Antibody Fv variants against a bacterial STAS-like domain-containing protein

Target, a bacterial STAS-like domain-containing protein: MITVHLVLPKDSSGIAGYQFGKGIYTEQVEPKYLNKSEELTIVFPDFIERVASSFVQGFFSILIEEIGYEEVKKRVNVKMKNNQLVTLFWDRLY

Starting Fv, with heavy chain (HC) and light chain (LC) each numbered sequentially: VH: QVQLVQSGAEVKKPGASVKVSCKAFGYTSTLDTNHWVRQAPGQGLEWVGWIIPIFGRTNYAQKFQGRVTMTRDTSISTAYMELSRLRSDDTAVYYCARKEFGDDFIDIWGQGTMVTVSS VL: DIQMTQSPSSVSASVGDRVTIACRASESVWIELNWYQQRPGKAPQLLIYAVSNLHSGVPSRFSGSGSGTDFTLTINSLQPEDFATYYCQQNDLSPVTFGGGTKLEIK

Co-folded model of the target and the binder:
Amino acid sequence: MITVHLVLPKDSSGIAGYQFGKGIYTEQVEPKYLNKSEELTIVFPDFIERVASSFVQGFFSILIEEIGYEEVKKRVNVKMKNNQLVTLFWDRLY
Amino acid sequence: QVQLVQSGAEVKKPGASVKVSCKAFGYTSTLDTNHWVRQAPGQGLEWVGWIIPIFGRTNYAQKFQGRVTMTRDTSISTAYMELSRLRSDDTAVYYCARKEFGDDFIDIWGQGTMVTVSS
Amino acid sequence: DIQMTQSPSSVSASVGDRVTIACRASESVWIELNWYQQRPGKAPQLLIYAVSNLHSGVPSRFSGSGSGTDFTLTINSLQPEDFATYYCQQNDLSPVTFGGGTKLEIK
């Protein structure tokens, strides 16, 4: 089990942007998630209340290319302020 | 450059079904989403639903649930929308449109297919 | 479902005028608000995404602003090719919904 607590700008409760999402993954997750056969837990700061599909899709773009779309959904757990946000987060990946 | 080319106009009677095709030319990502949007004469745009062609996963507007089926044939880069139990108020131009994976917007639209439902 | 309300439903203006079009969402869509232009007999085309970002090839006389529930599209120095119908569209939640449109006509 690999757990990563994301560090995000506090100046907004919402995050968006494909390149921003991809950058957060490459800077904060990829160096810690070397063994892709392990489960991964991503913890968002409690001040995040909105996540655009562009962010989610950018964030997972590298991992999807490496292990595939369905494996990402199986191996990655997301923790956010509440379960409704977690559901919406996964809906954003489509 | 991606282009979406739709099948030709259809004239149908109430109670019939129609199947509209949308063929993609040029590069497309396997995770792109194909939207369907209709426009009745003189009216605004109405979202019907989407399909992700690689998975065949669909999401339909509640108004069309039970009457619409979206499918695809990835070997010929073609998406389909079938609408059953047609009524006169289904008369509209039906557009297919693409949202690229990672975008928050629809950027490529087909030319539209006029479907006329009349008795 | 999120309802998108545009006003006015139509506007008559002259070349060179400044025109504003309003869009209101029934609940917050944050910044997931897009604008489309539709010329008569043509498919819609993306104009602005995420409230204020101009799509490739869109002239700088177009701008967008707003957040949450209230958004505007502004056209500075209206040109002949700008006479069209404009739609806002929210992308925050399924289903995707469009505003009713604003028809921009030549005076």

All structures and binding effects described here are predicted by computation, and none has been measured.

Mutant 1. HC L31K replaces a CDR-H1 leucine that only grazes target I64. The mutant scores above the starting design and becomes the reference. The lysine makes the same marginal contact with I64, while HC K99 loses its packing against target Y94 and LC E32 its packing against target A52. These contacts do not explain the gain, though a positive charge may suit a position near target E65 better than a hydrophobic side chain does.

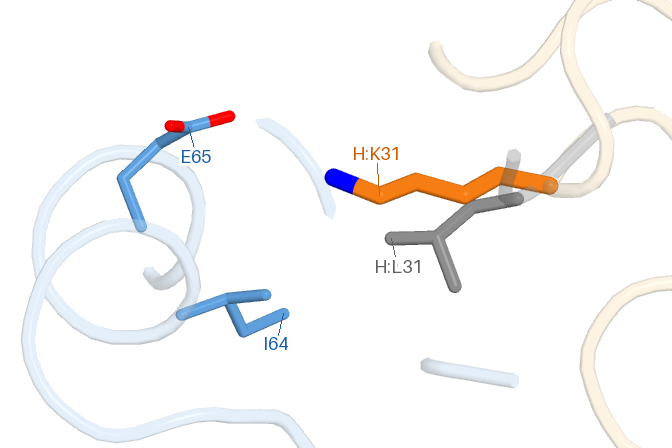
HC L31K beside target I64 and E65, with the old side chain in gray, the new one in orange and target residues in blue. Only one of the repeated predictions is pictured each time, with dashes for its possible hydrogen bonds; the discussion ignores those that don't recur across predictions.

Mutant 2. HC D103T and HC D104K change adjacent aspartates in CDR-H3. D103 just reaches target Q57, whereas D104 lies against target S54 and hydrogen bonds to its side chain and to the backbone of target S53 and S54. By the model, the mutant is far less likely to bind, and neither substitution is kept. No reliable bound arrangement emerges. The serines sit at the start of a helix, where exposed backbone amides favor a carboxylate, so lysine is plausibly a poor fit, although the two substitutions are not separated here.

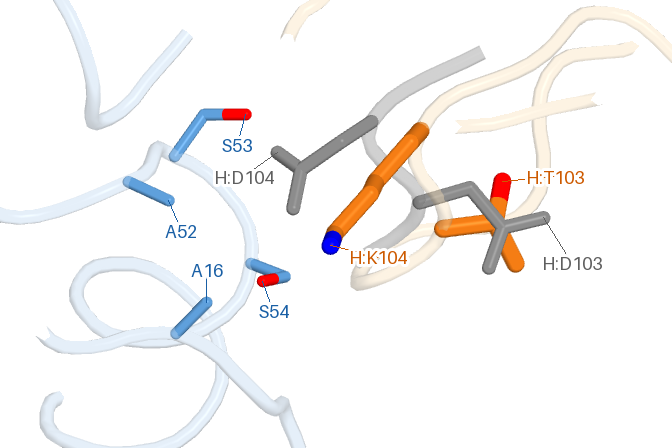
HC D103T and HC D104K with target A16, A52, S53 and S54.

Mutant 3. HC F55M alters a CDR-H2 ring that rests against target Y69 and Y94, and LC L93H alters a CDR-L3 leucine that contacts target D91. The pair scores level with the reference and is not carried forward. The methionine lies against target E70 and Y94, while the histidine only brushes target R50 and R92. A flexible hydrophobic side chain can apparently stand in for the ring, unless opposing effects of the two substitutions cancel.

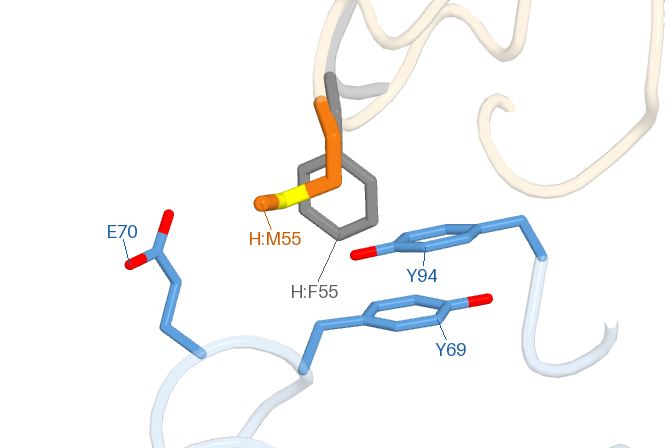
HC F55M with target Y69, E70 and Y94.

Mutant 4. HC I52V shortens a CDR-H2 side chain that sits against target Y94, and LC V29D puts an acid at a CDR-L1 position in faint contact with target R50. This mutant scores below the reference, which stands. The valine still meets Y94, and the aspartate hydrogen bonds to target S13. Elsewhere, HC D104 gains a hydrogen bond to target S53, LC E32 contacts target A16, and LC L93 contacts target S53. The added contacts do not account for a decline. A looser fit at Y94 or the cost of taking the new charge out of water could outweigh them.

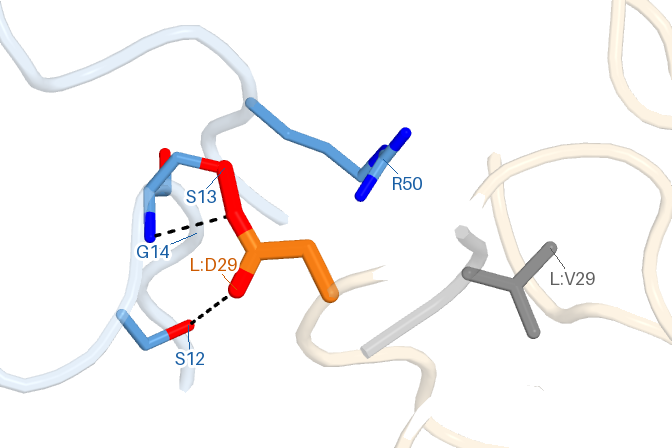
LC V29D near target S12, S13, G14 and R50, with the earlier binder superimposed on the new pose.

Mutant 5. HC I52L, on its own, exchanges the isoleucine against target Y94 for its isomer. The model rates the mutant less likely to bind, so the reference keeps isoleucine. Leucine also lies against Y94, leaving no lost contact to blame. With size and hydrophobicity essentially unchanged, the position of the side-chain branch may matter in these surroundings.

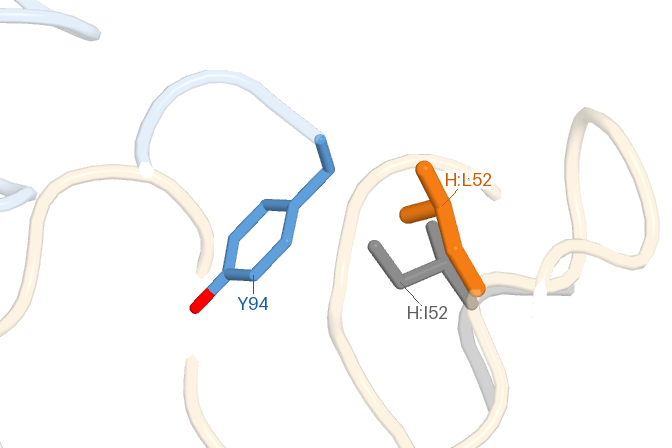
HC I52L next to target Y94.

Mutant 6. HC R57V removes a CDR-H2 positive charge close to the similarly charged target K73. It comes with LC W30L, which replaces a CDR-L1 tryptophan spread across target G14, I15, A16 and R50. Together they score far below the reference and are dropped. The model cannot place this Fv on the target with confidence. Leucine probably cannot cover the loop surface that the broad indole ring does, but the loss of the arginine may contribute too.

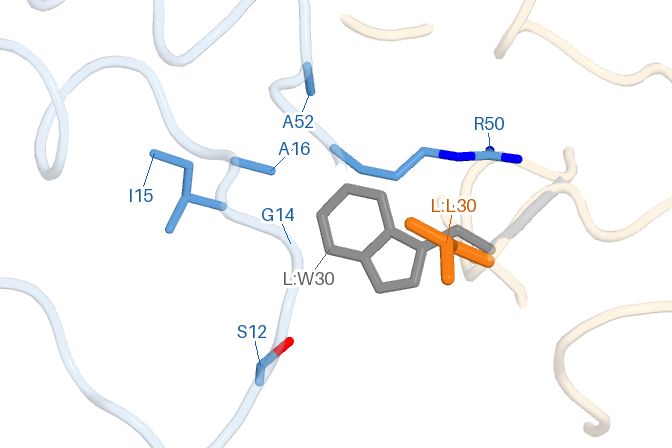
LC W30L, superimposed on the earlier design's pose, with target G14, I15, A16 and R50.

Mutant 7. HC K31S replaces the lysine at the edge of target I64, and LC L93D replaces the leucine against target D91. Predicted binding is about the same, and the reference is unchanged. The serine hydrogen bonds to target Y69, and the aspartate has no lasting contact. HC I54 now meets target Y69 and HC F101 meets target L93, while HC I52 comes away from target Y94. Gains and losses may balance. As in mutant 3, leucine at LC 93 appears dispensable.

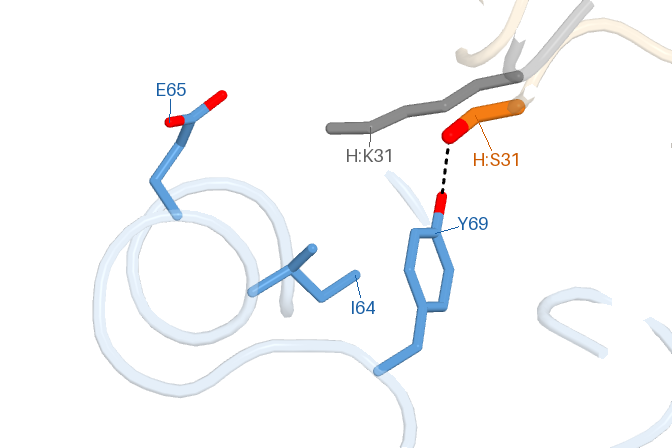
HC K31S with target I64, E65 and Y69.

Mutant 8. HC R57N puts a short, neutral amide in place of the arginine near target K73. It scores below the reference, and the arginine stays. The asparagine makes only glancing contact with target Y94, and HC D104 gains a hydrogen bond to target S53. Removing an apparent charge repulsion is therefore not enough to help. Arginine's reach or charge may be useful near Y94, the last residue of the target chain, a reading also consistent with mutant 6.

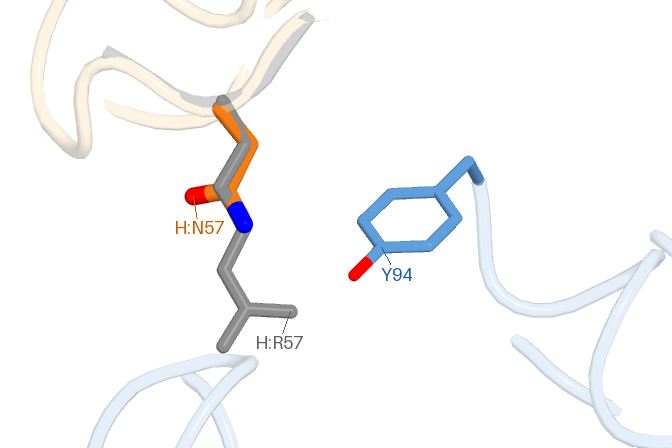
HC R57N near target Y94, with the earlier binder superimposed on the new pose.

Mutant 9. HC T33Q lengthens a polar CDR-H1 residue that scarcely reaches target Y94. By the model, this mutant is far more likely to bind, and it becomes the reference. The glutamine's own contact with Y94 remains slight. HC K31 now lies against target Y69, and HC D104 loses its hydrogen bond to the backbone of target S53. These small shifts do not explain so large a gain, although the longer side chain may be better placed to offer a polar group to the end of the target chain.

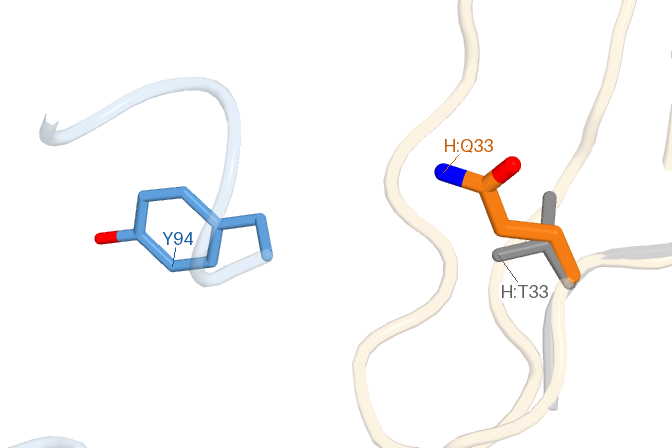
HC T33Q next to target Y94.

Mutant 10. HC I52L, at the position against target Y94, is now combined with HC E100Q, which neutralizes a CDR-H3 glutamate with no persistent target contact. The combination scores above the reference and replaces it. The leucine rests on Y94, and Q100 still has no stable partner on the target. In this structure HC Q33 hydrogen bonds to the backbone of Y94, and HC K31 forms a salt bridge with target E65. Since I52L alone scores lower in mutant 5, either the removal of the charge supplies the gain or leucine fits better once Q33 is present. This pair cannot distinguish the two.

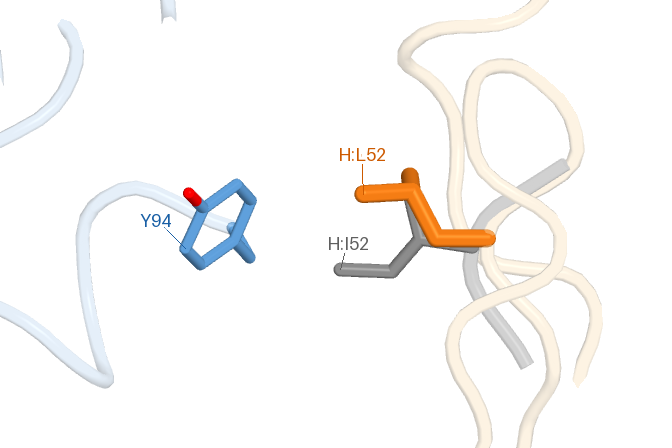
HC I52L with target Y94.

Mutant 11. HC G102L adds a side chain to a CDR-H3 glycine whose backbone hydrogen bonds to target Q57. HC D104Q replaces the aspartate bonded to the backbone and side chain of target S54. The result falls far below the reference and is set aside. The leucine contacts target Y18 and Q19 in place of the Q57 bond, while the glutamine stays against S54 but hydrogen bonds to target S53 and Q57 instead. HC W50, F55 and R57 gain packing, but HC K31 and I54 leave target Y69 and HC Q33 loses its bond to target Y94. Larger residues in this loop seem to disturb the fit of the other heavy-chain loops.

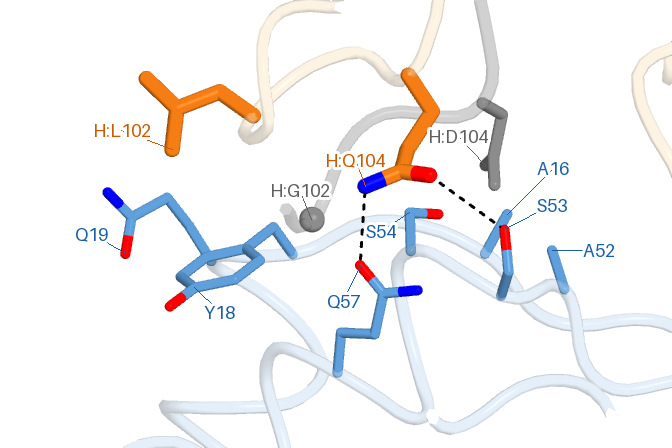
HC G102L and HC D104Q with target Y18, Q19, S53, S54 and Q57.

Mutant 12. HC F101Q replaces a ring lying against target Y18 and Q57, and HC D104H replaces the aspartate at target S54. The model finds binding far less likely, so both are discarded. It gives no dependable pose from which to read contacts. The mutant gives up an aromatic surface and a compact, charged hydrogen-bond acceptor at once, and either loss could be responsible.

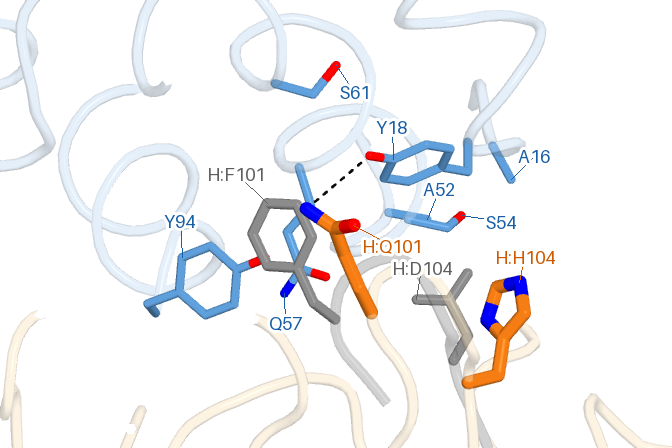
HC F101Q and HC D104H with target Y18, A52, S54 and Q57.

Mutant 13. LC E32L changes a CDR-L1 glutamate that lightly touches target A52. LC D92E lengthens a CDR-L3 aspartate that forms a salt bridge with target R50 and hydrogen bonds through its backbone to target R92. The mutant scores on a par with the reference and is not adopted. The leucine settles against A52, and the glutamate keeps the aspartate's interactions while adding a salt bridge to R92. LC S28 now bonds to R50 through its side chain instead of its backbone. Either acid seems to suit these arginines, and the extra contacts bring no evident benefit.

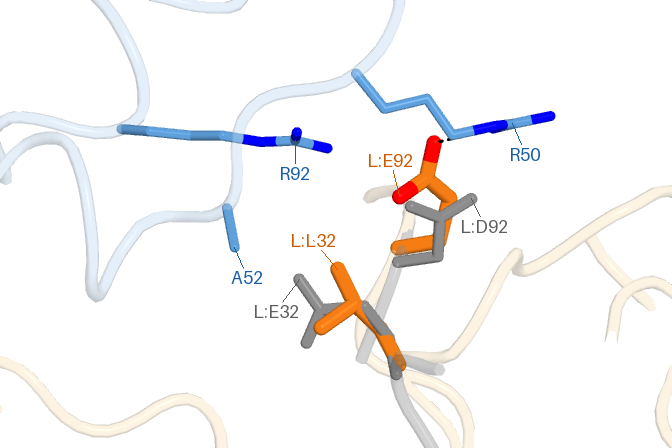
LC E32L and LC D92E with target R50, A52 and R92.

Mutant 14. HC D104Y, alone, places a large aromatic residue where aspartate hydrogen bonds to target S54. It scores far below the reference, and the aspartate is retained. The model settles on no trustworthy complex. This isolates position 104 as sensitive: the start of the target helix probably needs a short, negatively charged acceptor and has little room for a ring. That would also fit the mutants carrying lysine, glutamine and histidine here.

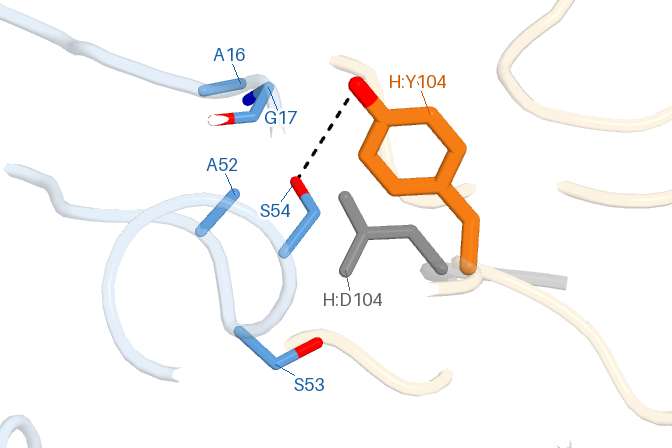
HC D104Y with target A16, G17, A52, S53 and S54.

Mutant 15. HC G102E replaces the glycine bonded to target Q57, and LC V29Y enlarges the valine at the fringe of target R50. The mutant is far less likely to bind, by the model, and the reference stands. The Fv shifts on the target. The glutamate lies against target Y18 without the Q57 bond, and the tyrosine contacts target E49 and R50, bonding to R50 through its backbone. HC K31 leaves target E65 and Y69 for Y94, and HC R57 takes over the bond to the Y94 backbone from HC Q33. As in mutant 11, a side chain at HC 102 may be hard to accommodate, though the tyrosine could also drive the shift.

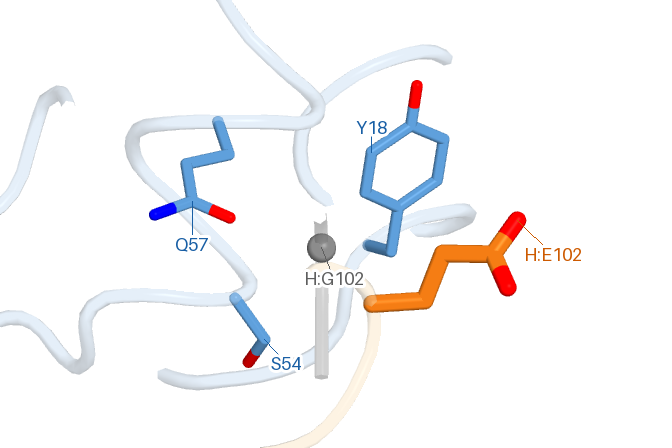
HC G102E with target Y18, S54 and Q57.

Mutant 16. HC I54V trims a CDR-H2 isoleucine that leans on target Y69. It scores about the same as the reference and is not kept. The valine has no consistent target contact, which suggests that this packing adds little, perhaps because HC K31 and F55 also cover Y69.

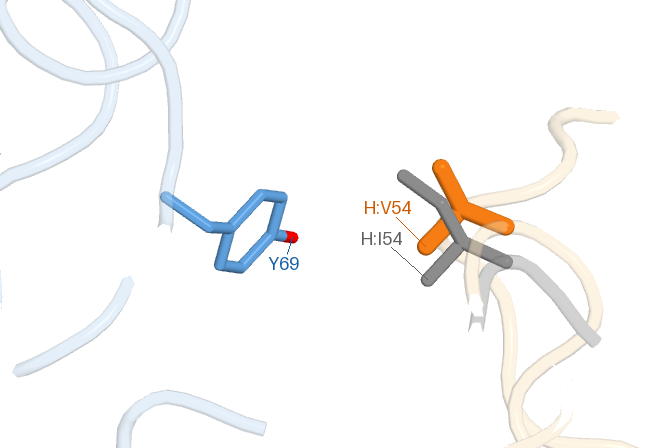
HC I54V next to target Y69.

The highest-ranked design is mutant 10, which carries HC L31K, T33Q, I52L and E100Q with an unchanged light chain. It scores far above the starting design, and its interface is predicted with confidence.

Final sequence: VH: QVQLVQSGAEVKKPGASVKVSCKAFGYTSTKDQNHWVRQAPGQGLEWVGWILPIFGRTNYAQKFQGRVTMTRDTSISTAYMELSRLRSDDTAVYYCARKQFGDDFIDIWGQGTMVTVSS VL: DIQMTQSPSSVSASVGDRVTIACRASESVWIELNWYQQRPGKAPQLLIYAVSNLHSGVPSRFSGSGSGTDFTLTINSLQPEDFATYYCQQNDLSPVTFGGGTKLEIK

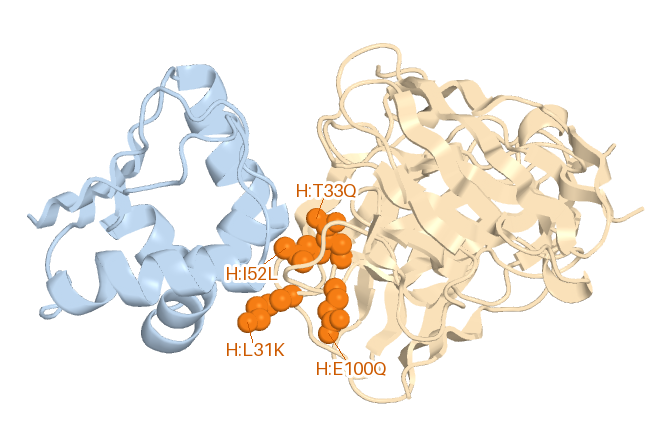
The whole final complex, with the target in pale blue, the binder in pale orange and the side chains that differ from the start as orange spheres.

The predictions favor a binder whose CDR-H3 fits closely against the target helix bearing S54 and Q57. The clearest preference is for aspartate at HC 104, hydrogen bonded to S54. Glycine at HC 102 and phenylalanine at HC 101 complete the fit at target Q57 and Y18, although both are changed only alongside other substitutions. The same caution applies to tryptophan at LC 30, which covers target G14 to A16 and R50. At LC 92, either aspartate or glutamate can pair with target R50.

Around target E65, Y69 and Y94, the predictions favor glutamine at HC 33, lysine over leucine at HC 31, and arginine at HC 57. Hydrophobic residues at HC 52 and 55 lie against Y94, with leucine at 52 favored only in the company of HC Q33 and Q100. HC 54, LC 32 and LC 93 appear more tolerant. The changes to avoid, by the model, are replacing HC D104, adding bulk at HC 102, shortening HC R57 and removing the rings at HC 101 or LC 30, even where a mutant gains contacts elsewhere.